# Sequence edits in a nanobody against an ArnR1-like winged helix-turn-helix protein

The target is an ArnR1-like winged helix-turn-helix domain-containing protein from Methanosarcinales.

Target sequence: MKRSRLEIMLSILKAAENGANKAKVVRNANLNFAAASKYLDFLSEGGFISLDKDIYTTTKKGLEYIEKLEEISIKEF

Starting nanobody, numbered sequentially along the chain: QVQLQESGGGLVQAGGSLRLSCAASGNTFSNDVIGWYRQAPGKEREFVAAIFPGGSTVYADSVKGRFTISRDNAKNTVYLQMNSLKPEDTAVYYCASIDKLYWGQGTQVTVSS

The predicted pose of the binder on its target:
Amino acid sequence: MKRSRLEIMLSILKAAENGANKAKVVRNANLNFAAASKYLDFLSEGGFISLDKDIYTTTKKGLEYIEKLEEISIKEF
Amino acid sequence: QVQLQESGGGLVQAGGSLRLSCAASGNTFSNDVIGWYRQAPGKEREFVAAIFPGGSTVYADSVKGRFTISRDNAKNTVYLQMNSLKPEDTAVYYCASIDKLYWGQGTQVTVSS
């Protein structure tokens, strides 16, 4: 079953809830490094994840709003 | 390289209306999930509305019934119609392509009492 980009973003945000370096994000989201970098840049620019000294940490608003989008993505199927 | 350009922001009195546009250059995004987000000063960016390729829409509870997201694929443009505006809707509004993973530059909406 193909994962939506919303599912992938949710996986990344959950992996980084308590802080994660990029390698942990790559591993937990089952991505390659280039793909993970693109998602992390998007999420960081949007304020859904923060970066401090190579540790990504999910913001409270980031998780809440991506989950709302994911709920609708599931209904579309 | 695709660029998103928001437009239509401005100053409006409470109870008024604005229509925001999000236009892509370089590529069509008719198959993309397009979202609108907003960020007030000192606050985190928050979700406003999204439209899916099949036409389904979703709205944040705070804007439901007041805002309408729509898509014009011939113009490669997504719109956010904002009615019954309140001072708390004041923010920079960003569109984003969820499928292509990038943000627009934002447009300021200011709602005065």

Every structure and every change in binding described here is computed by a structure prediction model, not measured.

## The CDR3 loop

Round 1 makes a single edit, Ser97Met. In the starting design, the incumbent for now, Ser97 sits in CDR3 and only grazes the target's Phe42.

Predicted effect on affinity, Ser97Met: strongly detrimental. The model no longer settles on a reliable placement of the nanobody, so no new contacts can be read. Methionine is much larger than serine, and a likely reason is that this tight spot has no room for it. The incumbent stays unchanged.

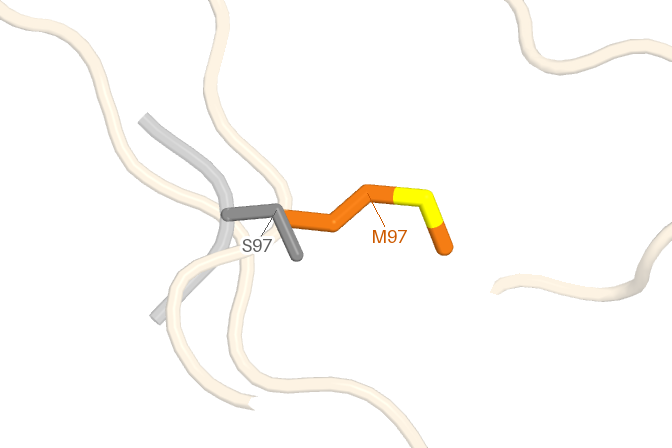
Close-up of Ser97Met, with the old side chain in gray and the new one in orange; target residues would be blue, but none is close enough to be drawn. Dashes in these pictures mark polar contacts in a single prediction; only those that persist from model to model count as bonds in the text.

Round 2 tests Ile98Thr, one position along. Ile98 lies against the target's Leu6, Met9 and Phe42, a greasy patch formed by helix residues.

The read on Ile98Thr: probably a large loss in predicted affinity. Again the model finds no dependable placement. Threonine is smaller and more polar than isoleucine, so it probably offers this hydrophobic patch too little. The edit is dropped.

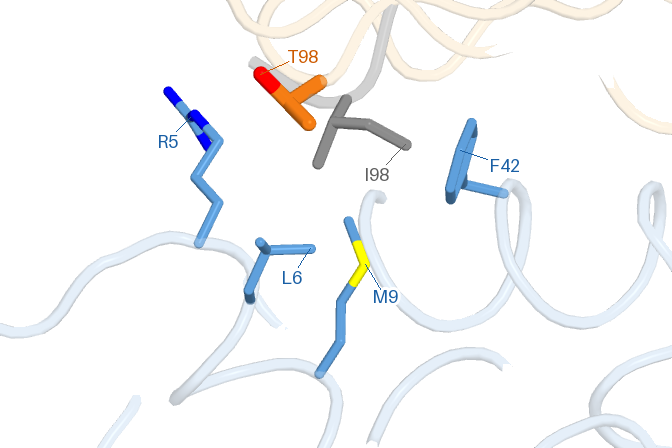
Close-up of Ile98Thr, superposed on the earlier design's pose, with the target's Arg5, Leu6, Met9 and Phe42.

Round 3 combines Lys100Tyr/Leu101Thr. The binder's Lys100 has only a glancing contact with the target's Lys38, whereas Leu101 is well buried among the target's Arg5, Met9, Lys38, Tyr39 and Phe42.

For the nanobody in complex with the target, the Lys100Tyr/Leu101Thr variant is predicted to be a strongly affinity-reducing change. No trustworthy pose emerges. The exchange of a hydrophobic leucine for a smaller, polar threonine is a plausible cause, but the two edits are not separated here. Neither is kept.

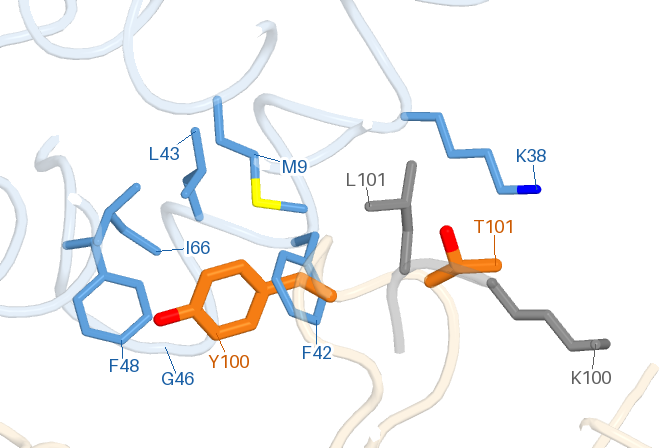
Close-up of Lys100Tyr/Leu101Thr, superposed on the earlier design's pose, with the target's Met9, Lys38, Phe42, Leu43, Gly46, Phe48 and Ile66.

## CDR2 and CDR3 together

Round 4 pairs Gly54Ala/Ile98Leu. Gly54, in CDR2, lightly touches the target's Glu76, near the end of its chain. Ile98 still rests on Leu6, Met9 and Phe42.

Predicted effect on affinity, Gly54Ala/Ile98Leu: beneficial. Ala54 now makes a fuller contact with Glu76, while Leu98 keeps Met9 and Phe42 but gives up Leu6. Elsewhere, the binder's Leu101 loses its contact with Arg5. Leucine preserves the hydrophobic character of position 98, which may be why the swap is tolerated; which edit brings the gain is unresolved. Both are carried forward in the new incumbent.

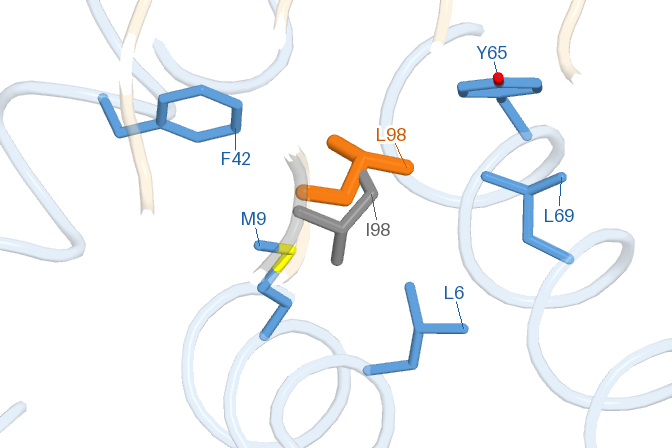
Close-up of Ile98Leu, with the target's Leu6, Met9, Phe42, Tyr65 and Leu69.

Round 5 tries Gly55Ser/Lys100Leu. Gly55 grazes Glu76 of the target, and Lys100 has no lasting target contact in the incumbent.

The read on Gly55Ser/Lys100Leu: probably a loss in predicted affinity. Ser55 still only grazes Glu76, and Leu100 finds no steady partner. The binder's Asp99 gains a salt bridge with the target's Arg5, but its Val58 loses contact with Ile72. That lost hydrophobic contact may contribute, though the edits cannot be told apart. The incumbent stands.

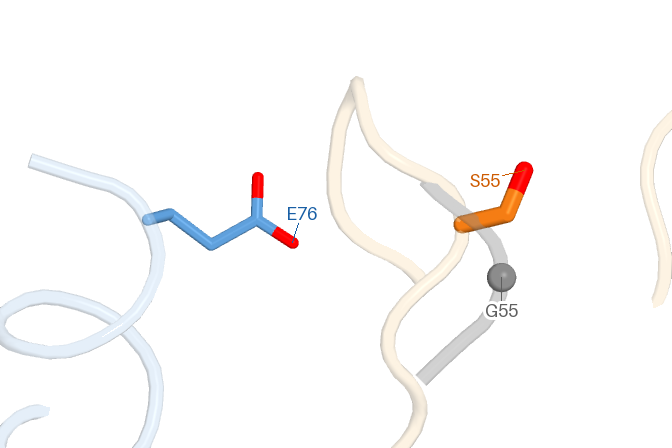
Close-up of Gly55Ser, with the target's Glu76.

## CDR1 and the end of CDR3

Round 6 brings in Val33Ile/Tyr102Thr. Val33, in CDR1, has no steady contact with the target. Tyr102, at the end of CDR3, just brushes Phe42.

For the nanobody in complex with the target, the Val33Ile/Tyr102Thr variant is predicted to be an affinity-enhancing change. Ile33 now reaches the target's Leu6, and Thr102 brushes Phe42 much as tyrosine did. The longer hydrophobic side chain at position 33 is a reasonable explanation, although the pair is tested only together. Both edits join the incumbent.

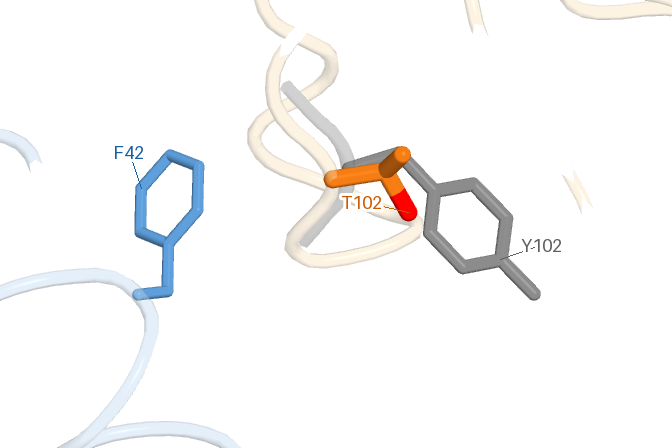
Close-up of Tyr102Thr, with the target's Phe42.

Round 7 makes Thr102Ala alone. Thr102 has only that marginal contact with Phe42.

Predicted effect on affinity, Thr102Ala: none expected. Ala102 brushes Phe42 in the same way. With so little contact to begin with, the side chain here probably matters little. The incumbent keeps Thr102.

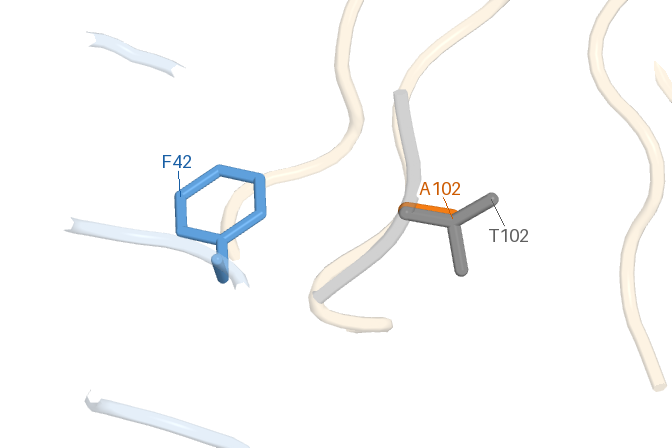
Close-up of Thr102Ala, with the target's Phe42.

## Position 55 and position 100

Round 8 returns to Gly55Ser, now by itself. Gly55 still sits at the edge of the interface, grazing Glu76.

The read on Gly55Ser: probably no real difference in predicted affinity. Ser55 touches Glu76 as lightly as glycine does, and the small added hydroxyl appears to find no new partner. The incumbent is unchanged.

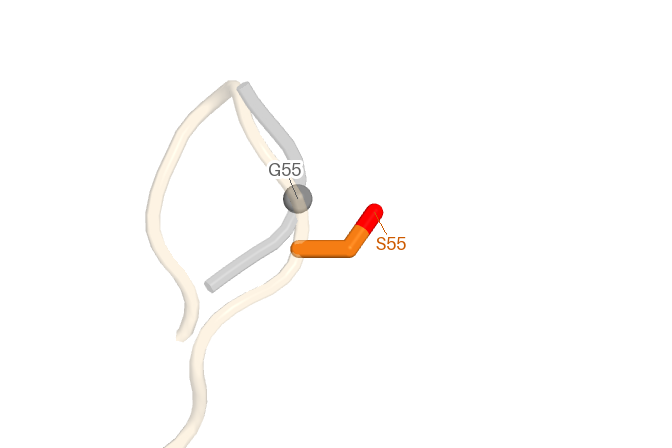
Close-up of Gly55Ser, with no target residue close enough to be drawn.

Round 9 tests Lys100Gln. Lys100 makes no steady contact with the target.

For the nanobody in complex with the target, the Lys100Gln variant is predicted to be an affinity-neutral change. Gln100 makes no steady contact either. Removing the positive charge seems to cost nothing, presumably because the side chain has no partner to lose. Lys100 remains.

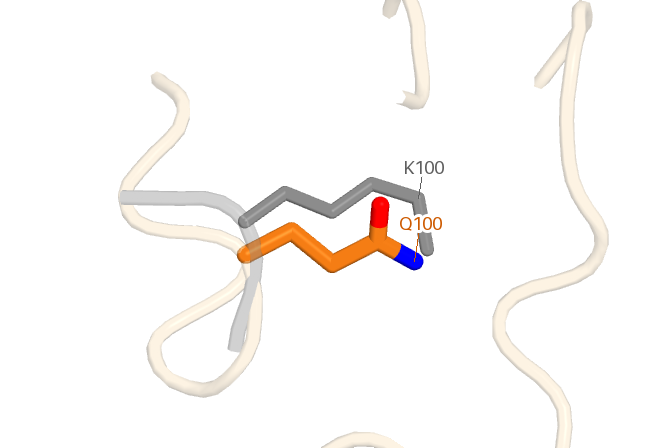
Close-up of Lys100Gln, with no target residue close enough to be drawn.

## The CDR1 core, CDR2 and CDR3

Round 10 combines Ile34Met/Phe52Gly/Thr102Tyr. Ile34, in CDR1, has no steady target contact. Phe52, in CDR2, covers the target's Leu69, Ile72, Ser73 and Glu76, and Thr102 brushes Phe42.

Predicted effect on affinity, Ile34Met/Phe52Gly/Thr102Tyr: strongly detrimental. The nanobody takes up a different pose, in which Gly52 grazes Phe42 and Glu45, Tyr102 grazes Phe77, and Met34 touches nothing steadily. Glycine has no side chain to replace the broad phenylalanine contact, which may contribute, but three edits arrive at once. None is kept.

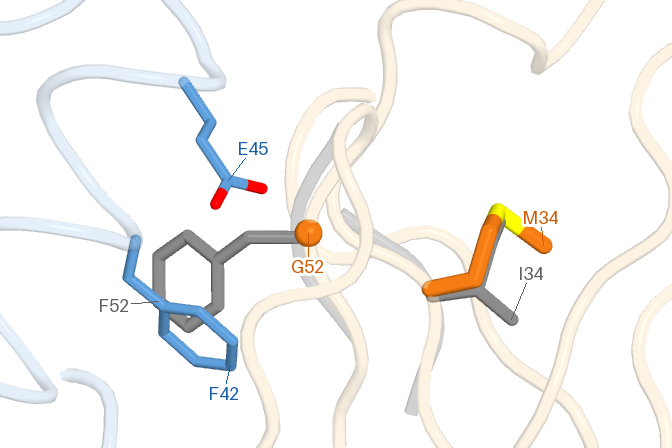
Close-up of Ile34Met/Phe52Gly, with the old binder superposed on the new pose and the target's Phe42 and Glu45.

Round 11 makes Ser97Thr/Leu98Lys. Ser97 grazes Phe42, and Leu98 lies on Met9 and Phe42.

The read on Ser97Thr/Leu98Lys: probably a large loss in predicted affinity. The model gives no reliable placement. A charged lysine is poorly suited to a hydrophobic patch, which is the likelier problem, although the threonine cannot be cleared. The incumbent is retained.

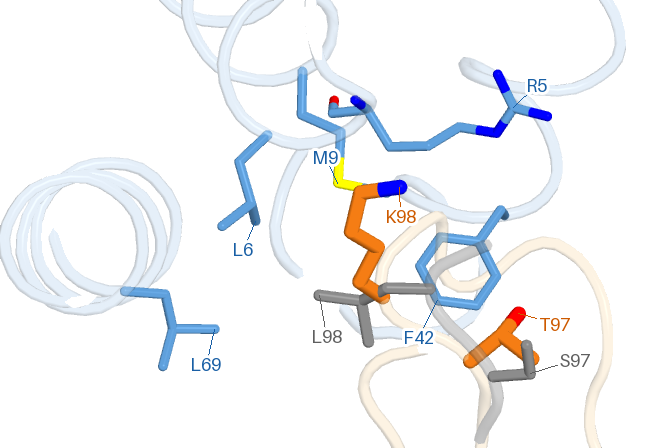
Close-up of Ser97Thr/Leu98Lys, superposed on the earlier design's pose, with the target's Arg5, Leu6, Met9, Phe42 and Leu69.

Round 12 tests Phe52Gly/Gly55Ser/Thr102Tyr. Phe52 again starts with its contacts to Leu69, Ile72, Ser73 and Glu76, while Gly55 grazes Glu76 and Thr102 grazes Phe42.

For the nanobody in complex with the target, the Phe52Gly/Gly55Ser/Thr102Tyr variant is predicted to be an affinity-neutral change. Gly52 keeps only light touches on Ile72 and Glu76, and Tyr102 still brushes Phe42. In exchange, the backbones of Ser55 and Ala54 hydrogen-bond to Glu76, Phe47 reaches Lys68, and Ser56 reaches Lys75. These new contacts may offset the missing aromatic ring. The incumbent stays as it was.

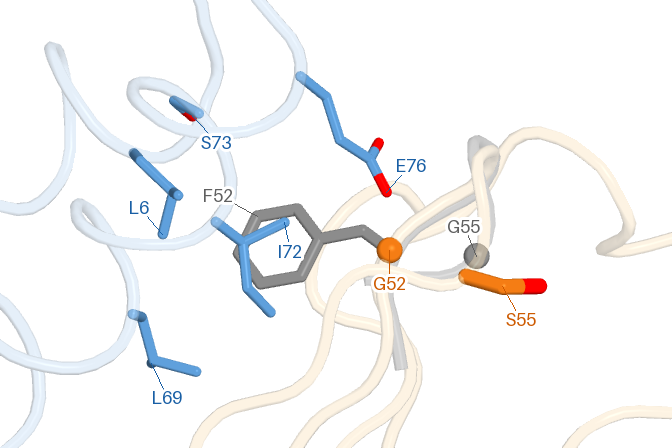
Close-up of Phe52Gly/Gly55Ser, with the target's Leu6, Leu69, Ile72, Ser73 and Glu76.

Round 13 makes Ile34Met/Phe52Gly, without an edit at position 102. Ile34 has no steady target contact, and Phe52 has its full set.

Predicted effect on affinity, Ile34Met/Phe52Gly: strongly detrimental. The pose shifts once more, leaving Gly52 with only slight contact to Phe42 and Glu45. Since Phe52Gly is tolerated in round 12 without Ile34Met, the methionine is a suspect, perhaps because its different shape disturbs the loops. It is never tested alone, however, and round 12 also carries Gly55Ser. Neither edit is kept.

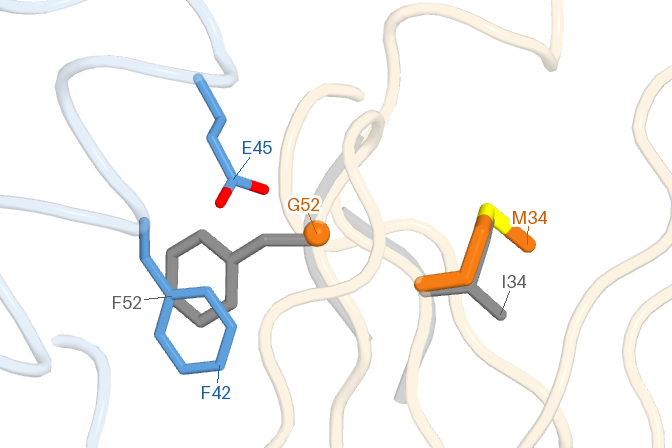
Close-up of Ile34Met/Phe52Gly, with the old binder superposed on the new pose and the target's Phe42 and Glu45.

## The CDR2 edge and its neighbors

Round 14 tests Val58Tyr. Val58, near the end of CDR2, lies against the target's Lys68, Leu69 and Ile72.

The read on Val58Tyr: probably a gain in predicted affinity. Tyr58 keeps Lys68 and Ile72 but not Leu69, and the backbones of Ala54 and Gly55 now hydrogen-bond to Glu76. Tyrosine adds a polar hydroxyl that valine lacks, which may suit this spot beside a lysine. Tyr58 enters the incumbent.

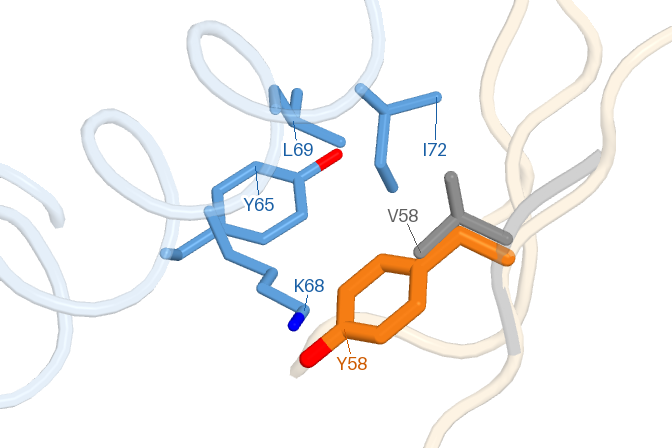
Close-up of Val58Tyr, with the target's Tyr65, Lys68, Leu69 and Ile72.

Round 15 combines Ala54Tyr/Ser56Met/Ala96Ile. Ala54 contacts Glu76 and hydrogen-bonds to it through its backbone. Ser56 does the same and adds a side-chain hydrogen bond. Ala96, at the start of CDR3, rests on Phe42.

For the nanobody in complex with the target, the Ala54Tyr/Ser56Met/Ala96Ile variant is predicted to be a strongly affinity-reducing change. No dependable pose results. All three replacements are bulkier, so crowding is a fair inference, but the edits cannot be ranked against one another. All are dropped.

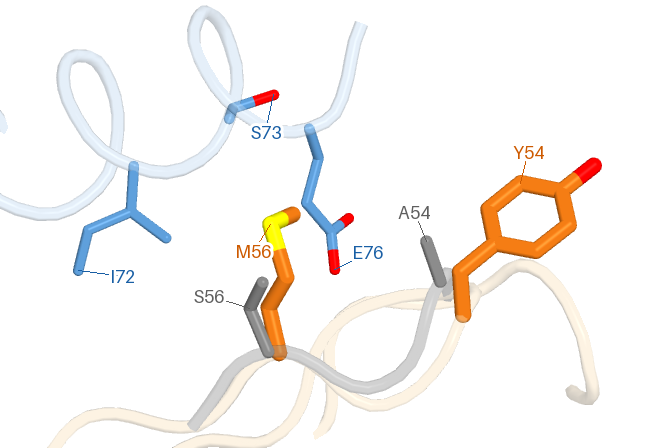
Close-up of Ala54Tyr/Ser56Met, superposed on the earlier design's pose, with the target's Ile72, Ser73 and Glu76.

Round 16 makes Tyr58Phe, which removes only a hydroxyl. Tyr58 rests on Lys68 and Ile72.

Predicted effect on affinity, Tyr58Phe: strongly detrimental. The contacts do not explain this, since Phe58 keeps both neighbors and adds Tyr65. The lost polar group is the obvious suspect, though no hydrogen bond from it to the target is seen. Tyr58 stays.

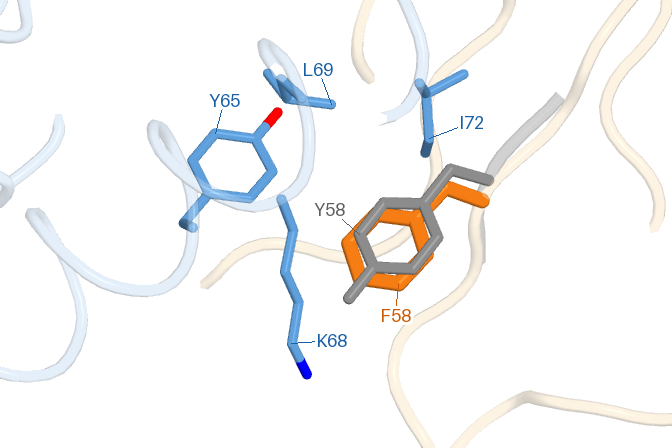
Close-up of Tyr58Phe, with the target's Tyr65, Lys68, Leu69 and Ile72.

Round 17 pairs edits in both loops: Gly55Asn/Tyr58Asn/Leu98Tyr. Gly55 hydrogen-bonds to Glu76 through its backbone, Tyr58 touches Lys68 and Ile72, and Leu98 covers Met9 and Phe42.

The read on Gly55Asn/Tyr58Asn/Leu98Tyr: probably a gain in predicted affinity. Asn55 keeps the backbone hydrogen bond, and Asn58 keeps both its neighbors. Tyr98 spreads over Leu6, Met9, Phe42, Ile66 and Leu69. Phe47 gains a backbone hydrogen bond to Tyr65, while Arg45 loses its contact with Glu45. The large aromatic ring at position 98 is the likeliest contributor, but the edits are not isolated. All three are carried forward.

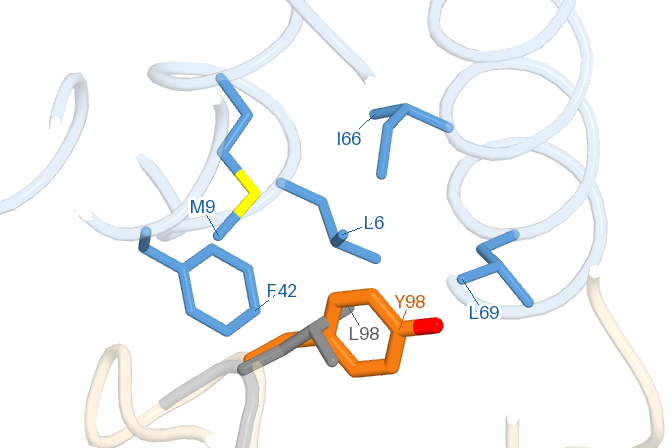
Close-up of Leu98Tyr, with the target's Leu6, Met9, Phe42, Ile66 and Leu69.

## The resulting interface

The incumbent after round 17 is the best design overall, with predicted binding far stronger than that of the start. It differs from the start by Val33Ile, Gly54Ala, Gly55Asn, Val58Asn, Ile98Tyr and Tyr102Thr.

Final nanobody: QVQLQESGGGLVQAGGSLRLSCAASGNTFSNDIIGWYRQAPGKEREFVAAIFPANSTNYADSVKGRFTISRDNAKNTVYLQMNSLKPEDTAVYYCASYDKLTWGQGTQVTVSS

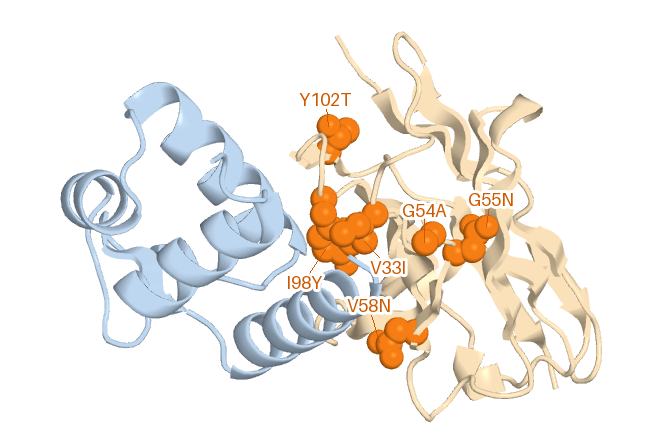
The whole final complex, with the target in pale blue, the binder in pale orange and the side chains that differ from the start as orange spheres.

## What this target wants from a binder

The predictions favor a hydrophobic CDR3 centered on position 98, facing the target's Leu6, Met9, Phe42, Ile66 and Leu69. Leucine and tyrosine both appear there in improved designs, tyrosine with the widest contact, whereas threonine fails alone and lysine fails alongside Ser97Thr. Leu101 is best left hydrophobic, though its one replacement is tested with a second edit. Position 97 favors small serine: methionine fails alone, and threonine fails in company.

Near Glu76, the predictions favor a compact CDR2. Alanine at 54 and serine at 56 accompany good designs, and larger residues at both fail in a round that also enlarges Ala96. Position 55 tolerates glycine, serine or asparagine, and its contact with Glu76 comes through the backbone. Beside Lys68 and Ile72, position 58 seems to want a polar group: tyrosine improves on valine, phenylalanine is far worse, and asparagine appears in the best design.

Phe52 provides broad contact but is not strictly required, since glycine there is tolerated in one combination. Ile34Met is best avoided, as it appears in both rounds where the pose shifts. Isoleucine at 33 is a reasonable choice for reaching Leu6, though it is tested only with Tyr102Thr. Positions 100 and 102 carry little: glutamine at 100 and alanine at 102 change nothing noticeable, while tyrosine or leucine at 100 appears only in losing pairs.

Two unedited residues also hold the final interface and are sensible to keep: Asp99, whose backbone hydrogen-bonds to Arg5, and Trp103, whose side chain hydrogen-bonds to the backbone of Phe42.